# Designing a nanobody against a Lactococcus DUF2577 family protein

The target, a DUF2577 family protein from Lactococcus: MMKARGGSEQDYSDEVLGTVLSVSPLQIWIDAKQILTEDFLELSALVQENKIHVSLPVSSGGKAEGEITLWRGLQDGDTVRMLRVQKGQRFIVLERT

The starting nanobody, numbered sequentially along its chain: QVQLQESGGGLVQAGGSLRLSCAASGSLDGMNRNGWYRQAPGKEREFVAGIFKSGNTKYADSVKGRFTISRDNDTVYLQMNSLKPEDTAVYYCAALRVTGDTPDGLYEYWGQGTQVTVSS

Here is the predicted structure of the unmutated complex.
């Protein structure tokens, strides 16, 4: 039995660019007629706010401590790169562009 | 349904200022995005400035630092300072509203345009 090399359209993924119109609720506009809502979206770590706690020794003695924001979350107006999968039923939001 | 009408265009000398207004026939309260576009003779319509529901703004590189978009409940404004002859175009107000799922809930509204002419 020979395994098919090509898939149907449902087996392929493609890049889709979108514009964030709202973050609560999350709504992403991908063309003149399509708005994606949370049911269709999965956010990567790169588009979710990331903060770390740091504690560093300083040359004068003691420590410098604080919270550093590595990147912010999405806000309206952001442009995002997404991966469309599952026959267009799911979009993975990869990164801001 | 919302009707948009631009005003405030006209003839101005380079270095001058104009303030465009876009009056809506109803509230802009439900609009996800309000924007200004322009089209010069022989060129494609291009994005100038946008303001989102949160108050976040975006500008074309060619106008950053010179133009400021703002809005209130029923009017969108474009303050244009340090005008250049290259800013000569018809300026269009646009609004985008989302009311439901994608096929029937996305509406774009456009004004008729107002001429801005910047002489040297």
């Amino acid at each position: 039995m020979m395994k098919a090399r090509g898939g149907s359209e449902q087996d392929y993924s493609d890049e889709v660019l979108g514009t964030v119109l709202s973050v609560s609720p999350l709504q992403i506009w991908i063309d003149a007629k399509q708005i994606l809502t949370e049911d269709f979206l999965e956010l990567s770590a790169l588009v979710q706010e990331n903060k770390i706690h740091v504690s560093l020794p300083v040359s004068s003695g003691g420590k410098a401590e604080g919270e550093i924001t590595l990147w912010r979350g999405l806000q309206d107006g952001d442009t995002v790169r997404m991966l469309r999968v599952q026959k267009g039923q799911r979009f993975i939001v990869l990164e801001r562009t | 349904q919302v009707q948009l009408q631009e005003s405030g265009g006209g003839l101005v000398q380079a270095g001058g200022s104009l303030r465009l207004s876009c009056a809506a026939s109803g509230s802009l309260d439900g609009m996800n995005r309000n924007g200004w576009y322009r089209q010069a003779p022989g060129k494609e319509r291009e994005f100038v400035a946008g303001i989102f529901k949160s108050g976040n703004t975006k500008y074309a590189d060619s106008v950053k630092g010179r133009f400021t978009i703002s809005r209130d409940n029923d009017t969108v404004y474009l303050q244009m300072n340090s005008l250049k002859p290259e800013d000569t175009a018809v300026y269009y107000c646009a609004a985008l509203r989302v009311t439901g799922d994608t096929p029937d809930g996305l509406y774009e509204y456009w004004g008729q345009g107002t001429q801005v002419t910047v002489s040297s």

Every structure and every effect on binding described here came from computation, not from an experiment.

## Round 1: Lys58Tyr

Scoring Lys58Tyr suggested poorer binding to the target. The swap replaced a flexible, positive side chain in the nanobody's CDR2 loop with an aromatic ring. Neither version could be placed reliably on the target, so no contact explained the drop. The starting design remained the template, the best design so far.

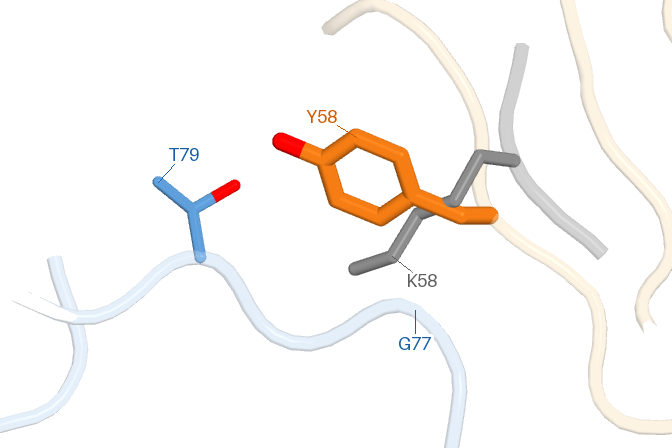
Lys58Tyr near target Gly77 and Thr79, with the old side chain in gray, the new one in orange and target residues in blue. The close-ups each come from a single predicted structure, whose polar contacts are dashed; only those that persist from model to model count as bonds in the text.

## Round 2: Asn32Gly/Leu106Ile

Asn32Gly/Leu106Ile, when placed in the template, shifted predicted binding unfavorably. One swap removed a polar side chain from CDR1, and the other moved a hydrophobic branch closer to the backbone in CDR3. With the binding mode still unresolved, the cause was unclear, and both were dropped.

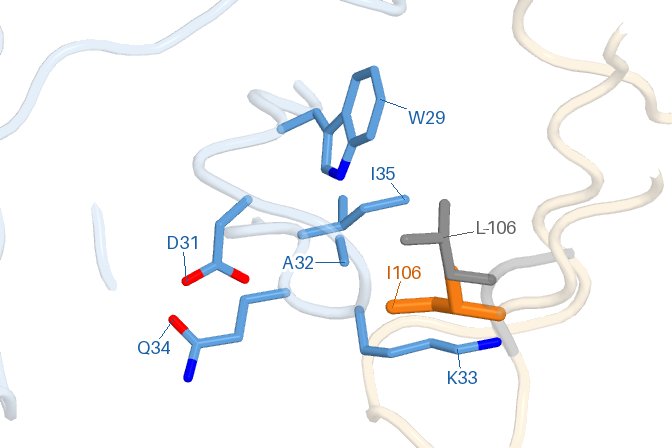
Leu106Ile with target Trp29, Lys33 and Ile35.

## Round 3: Arg33Glu/Phe52Tyr/Val98Ile

With Arg33Glu/Phe52Tyr/Val98Ile installed, the nanobody was predicted to be a far superior binder. It became the template, and for the first time it had a well-defined position on the target.

In CDR2, Tyr52 lay against target Leu21, Asp76 and Gly77. In CDR3, Ile98 nestled against target Leu21, Gln27 and Ile35, while Glu33 in CDR1 only grazed target Leu21 and Trp29. Tyrosine plausibly suited a spot where greasy and polar surfaces met, and isoleucine offered more hydrophobic bulk than valine. Because the swaps arrived together, none could claim the gain alone.

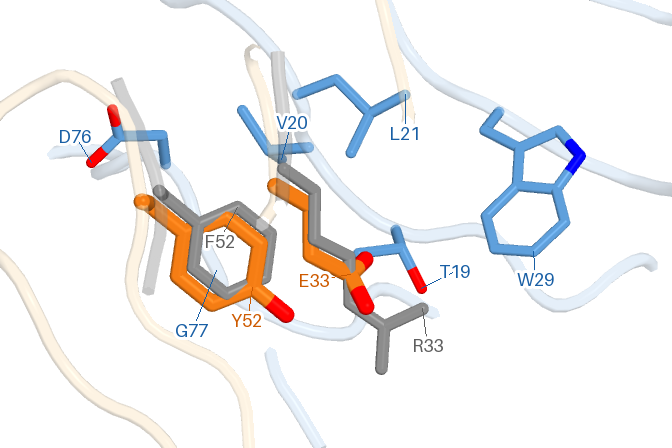
Phe52Tyr and Arg33Glu with target Leu21, Trp29, Asp76 and Gly77.

## Round 4: Tyr52His/Asn56Asp/Ile98Tyr

Judged against the template, the Tyr52His/Asn56Asp/Ile98Tyr variant had a far looser predicted hold on the target. It lost its defined position and was set aside.

The nanobody's Asn56 had hydrogen-bonded to both the side chain and the backbone of target Asp76. Aspartate has nearly the same shape, but lacks the amide donor and would bring a negative charge up to another. Histidine also offered less packing surface than Tyr52, and tyrosine may have overfilled the space of Ile98. Any of these could have contributed.

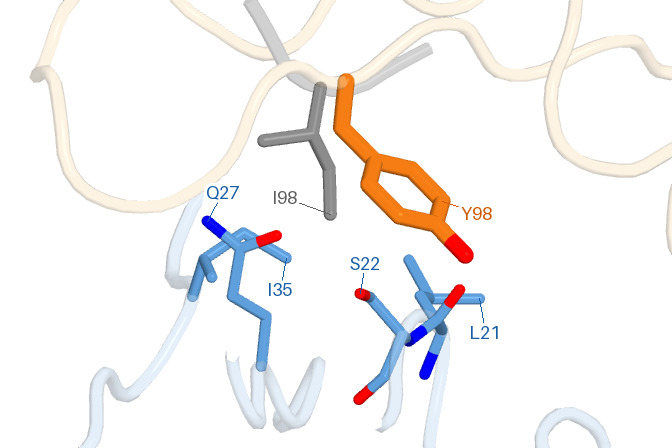
Ile98Tyr, laid onto the earlier design's pose, with target Leu21, Gln27 and Ile35.

## Round 5: Leu96Asp/Pro103Gly/Leu106His

Scoring Leu96Asp/Pro103Gly/Leu106His suggested much poorer binding, and the template stood. In its CDR3, Leu96 and Leu106 both rested on target Trp29, with Leu106 also reaching Ile35 and Pro103 just brushing it.

The variant had no dependable placement. Charged or polar groups are costly to bury against a tryptophan ring, and trading proline for glycine may also have loosened the loop.

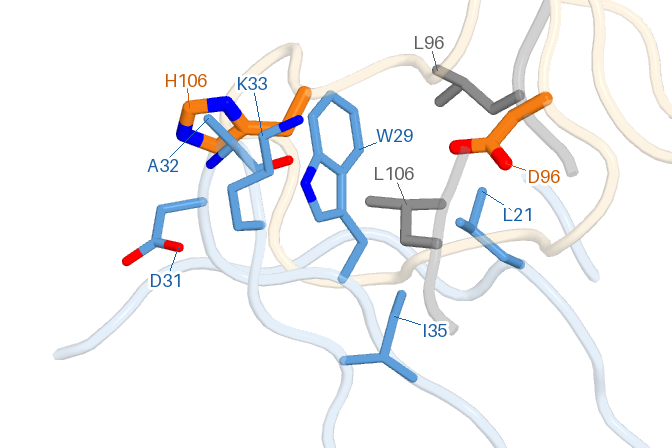
Leu106His and Leu96Asp, laid onto the earlier design's pose, with target Leu21, Trp29 and Ile35.

## Round 6: Asn56Lys/Leu106Gln

Asn56Lys/Leu106Gln shifted predicted binding sharply for the worse and left the binding mode uncertain, so neither swap was kept.

Lysine might seem a natural partner for target Asp76, but its long chain would struggle to reproduce the short-range hydrogen bonds of Asn56. Meanwhile, glutamine put a polar amide where Leu106 had covered target Trp29 and Ile35. The two effects could not be separated.

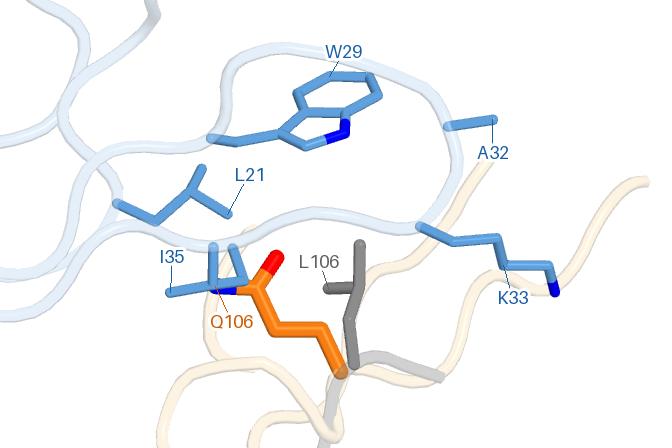
Leu106Gln, laid onto the earlier design's pose, with target Trp29, Lys33 and Ile35.

## Round 7: Leu96Tyr

With Leu96Tyr installed, the nanobody was expected to be a markedly inferior binder, and leucine stayed. Leu96 had leaned on target Trp29, whereas the tyrosine variant found no convincing fit.

This lone swap was informative, because an aromatic ring can look like an ideal neighbor for tryptophan. The likelier reading was that the site suited a compact, nonpolar side chain and had little room for a rigid ring tipped with a hydroxyl.

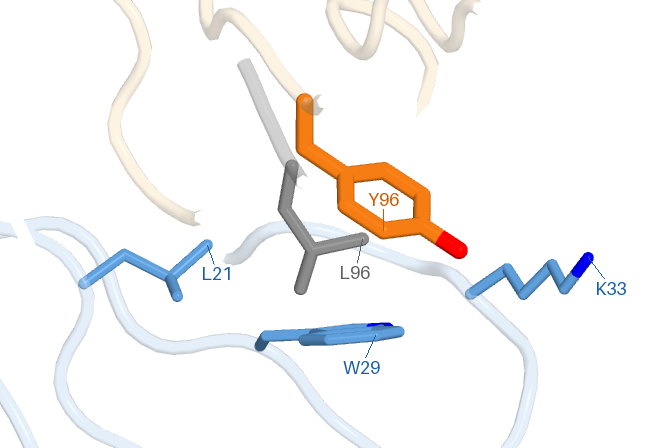
Leu96Tyr with target Leu21, Trp29 and Lys33.

## Round 8: Lys58Ser

The Lys58Ser variant's modelled hold on the target was firmer than the template's, and it took over that role. Lys58 had simply rested against target Gly77. Ser58 kept that contact and added a hydrogen bond to the Gly77 backbone.

Glycine has no side chain, so its backbone is easy for a short hydroxyl to reach. The new bond probably helped in this version of the nanobody.

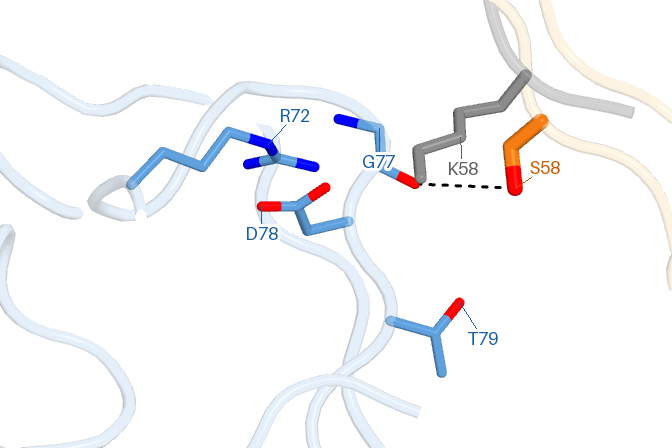
Lys58Ser with target Arg72, Gly77 and Asp78.

## Round 9: Tyr52Ile/Lys53Arg/Gly100Leu

Scoring Tyr52Ile/Lys53Arg/Gly100Leu pointed to far poorer binding. The variant could not be positioned with confidence and was discarded.

Isoleucine removed the broad ring with which Tyr52 had spanned target Leu21, Asp76 and Gly77. In CDR3, the backbone of Gly100 had hydrogen-bonded to target Gln27, and adding a side chain may have reshaped that part of the loop. Lys53 had made only glancing contact with Asp76, and arginine preserved its charge, making it the least obvious suspect.

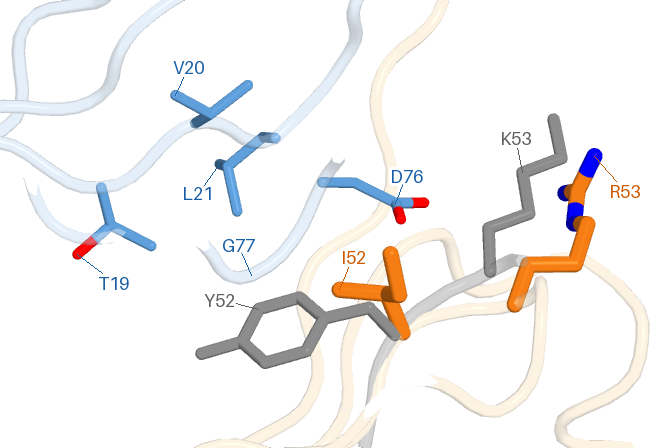
Tyr52Ile and Lys53Arg, laid onto the earlier design's pose, with target Leu21, Asp76 and Gly77.

## Round 10: Asn32Met/Leu106Met

Placed in the template, Asn32Met/Leu106Met moved predicted binding strongly in the unfavorable direction. No clear complex emerged, and neither methionine was retained.

The nanobody's Asn32 had hydrogen-bonded to the backbone of target Leu21, a role methionine is poorly equipped to fill. Met106 stayed hydrophobic, but its unbranched, flexible chain may have fitted target Trp29 and Ile35 less snugly than leucine.

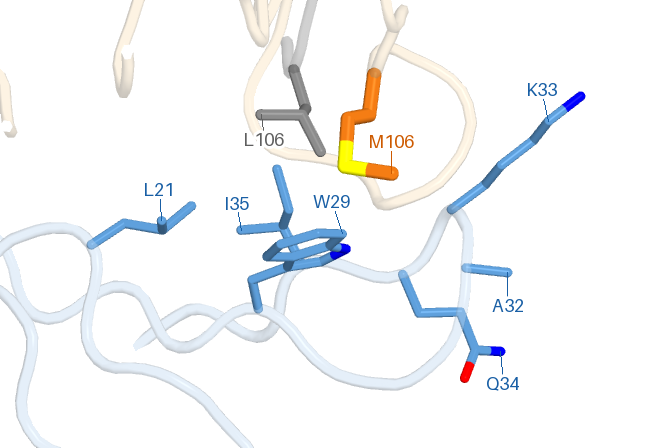
Leu106Met with target Leu21, Trp29 and Ile35.

## Round 11: Ser54Arg/Asn56Gly

Carrying Ser54Arg/Asn56Gly, the nanobody was predicted to be a much weaker binder, so the template was unchanged. In CDR2, Ser54 had hydrogen-bonded to target Asp76 through both its backbone and its hydroxyl. Asn56 by now bonded to target Gln75 as well as Asp76.

The variant, whose placement was unreliable, stripped away the amide and replaced the hydroxyl with a bulky cation. As in round 6, offering Asp76 a positive charge did not rescue the design, which hinted that close hydrogen-bond geometry mattered more.

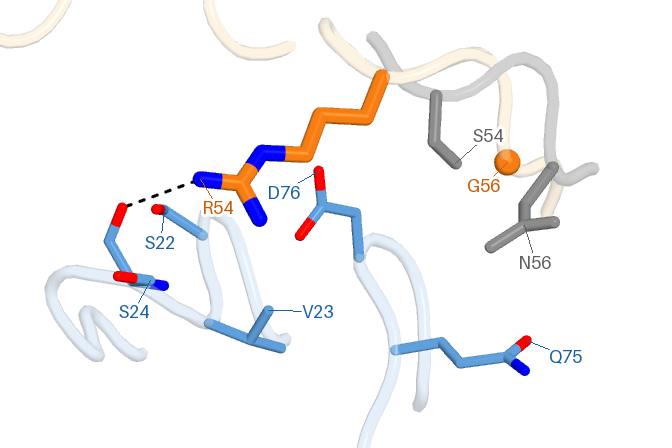
Ser54Arg and Asn56Gly with target Ser22, Gln75 and Asp76.

## Round 12: Glu33Phe

Compared with the template, the Glu33Phe variant had a far looser computed grip and was rejected. The nanobody's Glu33 had only skimmed target Leu21 and Trp29, so a hydrophobic ring might have been expected to add packing. Instead, the defined binding mode disappeared. Crowding was possible, but such light contacts did not explain so large a loss.

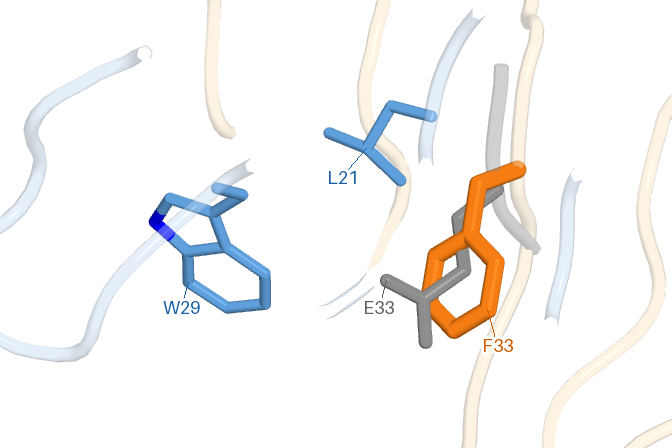
Glu33Phe, laid onto the earlier design's pose, with target Leu21 and Trp29.

## Round 13: Glu33Pro

Scoring Glu33Pro suggested far poorer binding, again without a trustworthy placement, and glutamate stayed. Proline is small, but it restricts the backbone and removes its amide hydrogen.

With both a large and a small nonpolar replacement faring badly, Glu33 appeared to matter beyond its faint contact with target Leu21 and Trp29. It may have supported the shape of the nanobody's own binding surface.

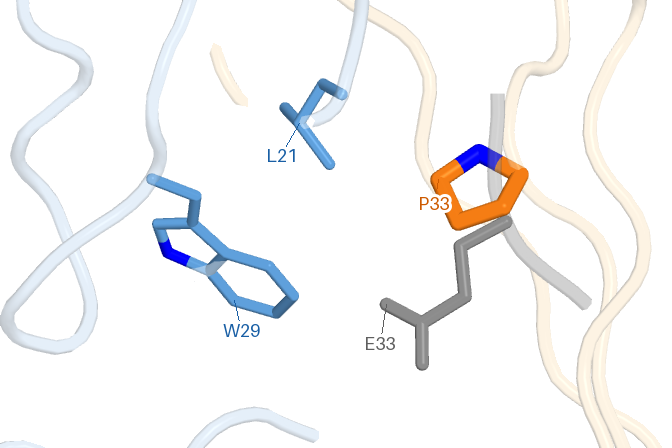
Glu33Pro with target Leu21 and Trp29.

## Round 14: Gly100Tyr/Thr102Asn/Leu106Ile

Gly100Tyr/Thr102Asn/Leu106Ile, introduced into the template, shifted predicted binding steeply downward. The variant had no settled position and went no further.

All three swaps lay in CDR3, where Thr102 had made no lasting contact with the target. A ring at position 100 may have disturbed the backbone that bonded to target Gln27, while isoleucine changed the shape presented to Trp29 and Ile35. Their shares of the loss were unknown.

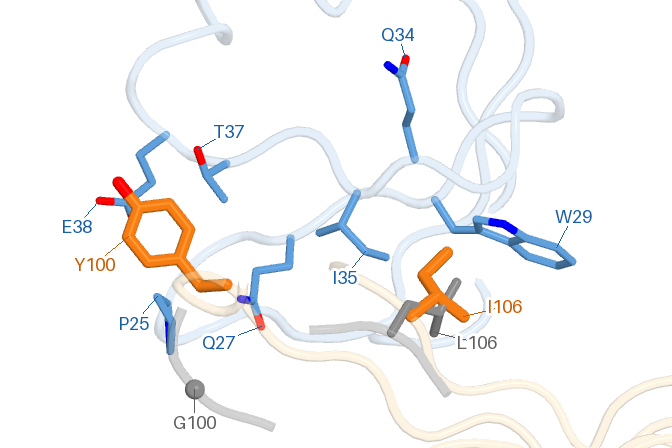
Gly100Tyr and Leu106Ile, laid onto the earlier design's pose, with target Gln27, Trp29 and Ile35.

## Round 15: Asp104Tyr/Tyr107Glu

With Asp104Tyr/Tyr107Glu installed, the nanobody was predicted to be a superior binder, and it became the template. Neither CDR3 position had previously kept in contact with the target. Tyr104 now settled against target Ile35 and Thr37, extending the interface from a strand onto a loop, while Glu107 remained unengaged.

The added packing was the most visible explanation, though neither swap was tried alone. The gain came despite the loss of the hydrogen bond between the Gly100 backbone and target Gln27, so that bond was apparently dispensable.

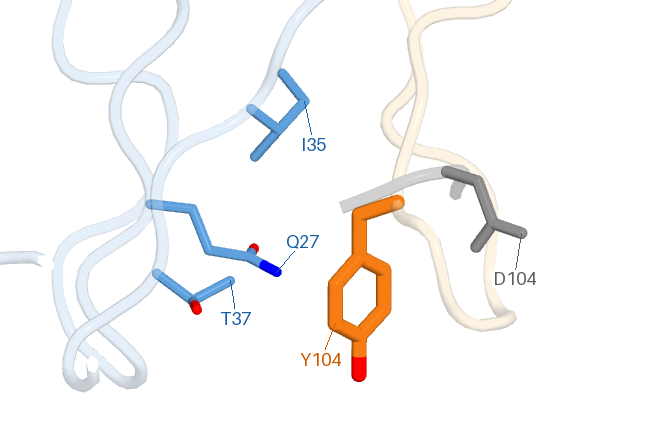
Asp104Tyr with target Gln27, Ile35 and Thr37.

## Round 16: Tyr52Phe/Asn56Thr/Leu106Phe

Set against the template, the Tyr52Phe/Asn56Thr/Leu106Phe variant had a far looser predicted hold. Its binding mode was unresolved, and it was not carried forward.

Each swap looked mild. Phe52 restored the starting residue, removing only a hydroxyl from the ring beside target Leu21, Asp76 and Gly77. Thr56 stayed polar but was shorter than the asparagine that reached Gln75 and Asp76, and Phe106 brought extra bulk to Trp29. The result suggested that at least one of these sites needed more than broadly similar chemistry.

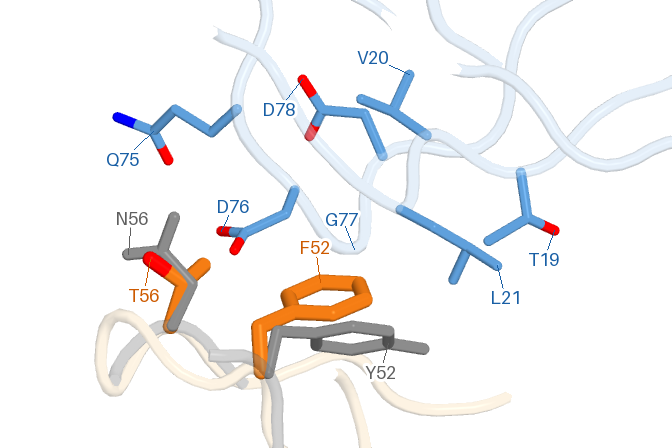
Tyr52Phe and Asn56Thr, laid onto the earlier design's pose, with target Leu21, Gln75, Asp76 and Gly77.

## Round 17: Ser58Lys

Scoring Ser58Lys suggested essentially unchanged binding, and the template kept its serine. Lysine gave up the hydrogen bond to the backbone of target Gly77 but still lay against that residue. It formed a salt bridge with target Asp78, while also coming close to the like charge of Arg72. Elsewhere, the nanobody's Asn32 gained packing against target Leu21.

These gains and losses may have cancelled. Serine's advantage in round 8 evidently depended on the rest of the design.

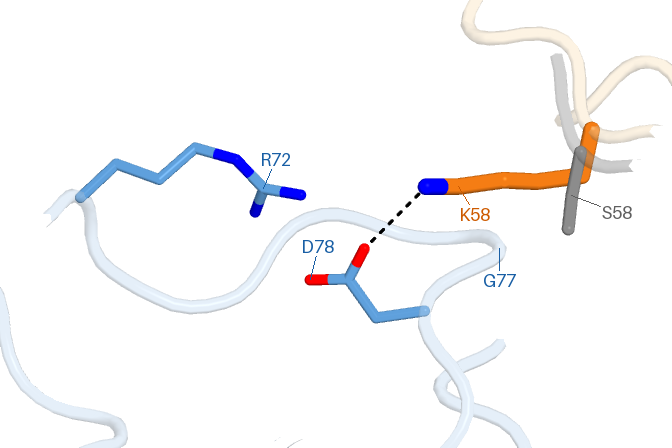
Ser58Lys with target Arg72, Gly77 and Asp78.

## The final design

The best design came from round 15 and carried Arg33Glu/Phe52Tyr/Lys58Ser/Val98Ile/Asp104Tyr/Tyr107Glu. It was predicted to bind far better than the starting nanobody, although confidence in its modelled interface was only moderate.

Its sequence: QVQLQESGGGLVQAGGSLRLSCAASGSLDGMNENGWYRQAPGKEREFVAGIYKSGNTSYADSVKGRFTISRDNDTVYLQMNSLKPEDTAVYYCAALRITGDTPYGLEEYWGQGTQVTVSS

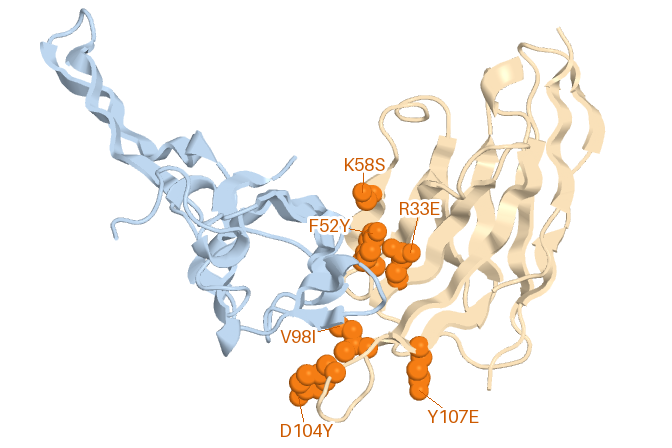
The whole final complex, with the target in pale blue, the nanobody in pale orange and the side chains that differ from the start as orange spheres.

## What this target wants from a binder

The predictions favored hydrophobic cover for the target's strand residues Leu21, Trp29 and Ile35. The nanobody supplied Leu96 and Leu106 against Trp29, Ile98 against Leu21, Gln27 and Ile35, and Tyr104 across Ile35 and Thr37. Its Glu108 also rested against target Lys33.

Around target Gln75, Asp76 and Gly77, the models preferred short hydrogen-bonding side chains, Ser54 and Asn56, with Tyr52 bridging over to Leu21. Asn32 added a bond to the Leu21 backbone. Position 58 accepted serine or lysine in the final design, while position 33 did best as glutamate despite its slight contact.

The clearest things to avoid, each computed as a lone swap, were tyrosine at nanobody position 96 and phenylalanine or proline at 33. Combined swaps argued more tentatively against long cations at 54 or 56, an acid at 56, polar groups facing Trp29, bulk at 100, and replacing Asn32, Tyr52 or Leu106. Overall, the predictions favored preserving this closely fitted core and adding contacts at its edge.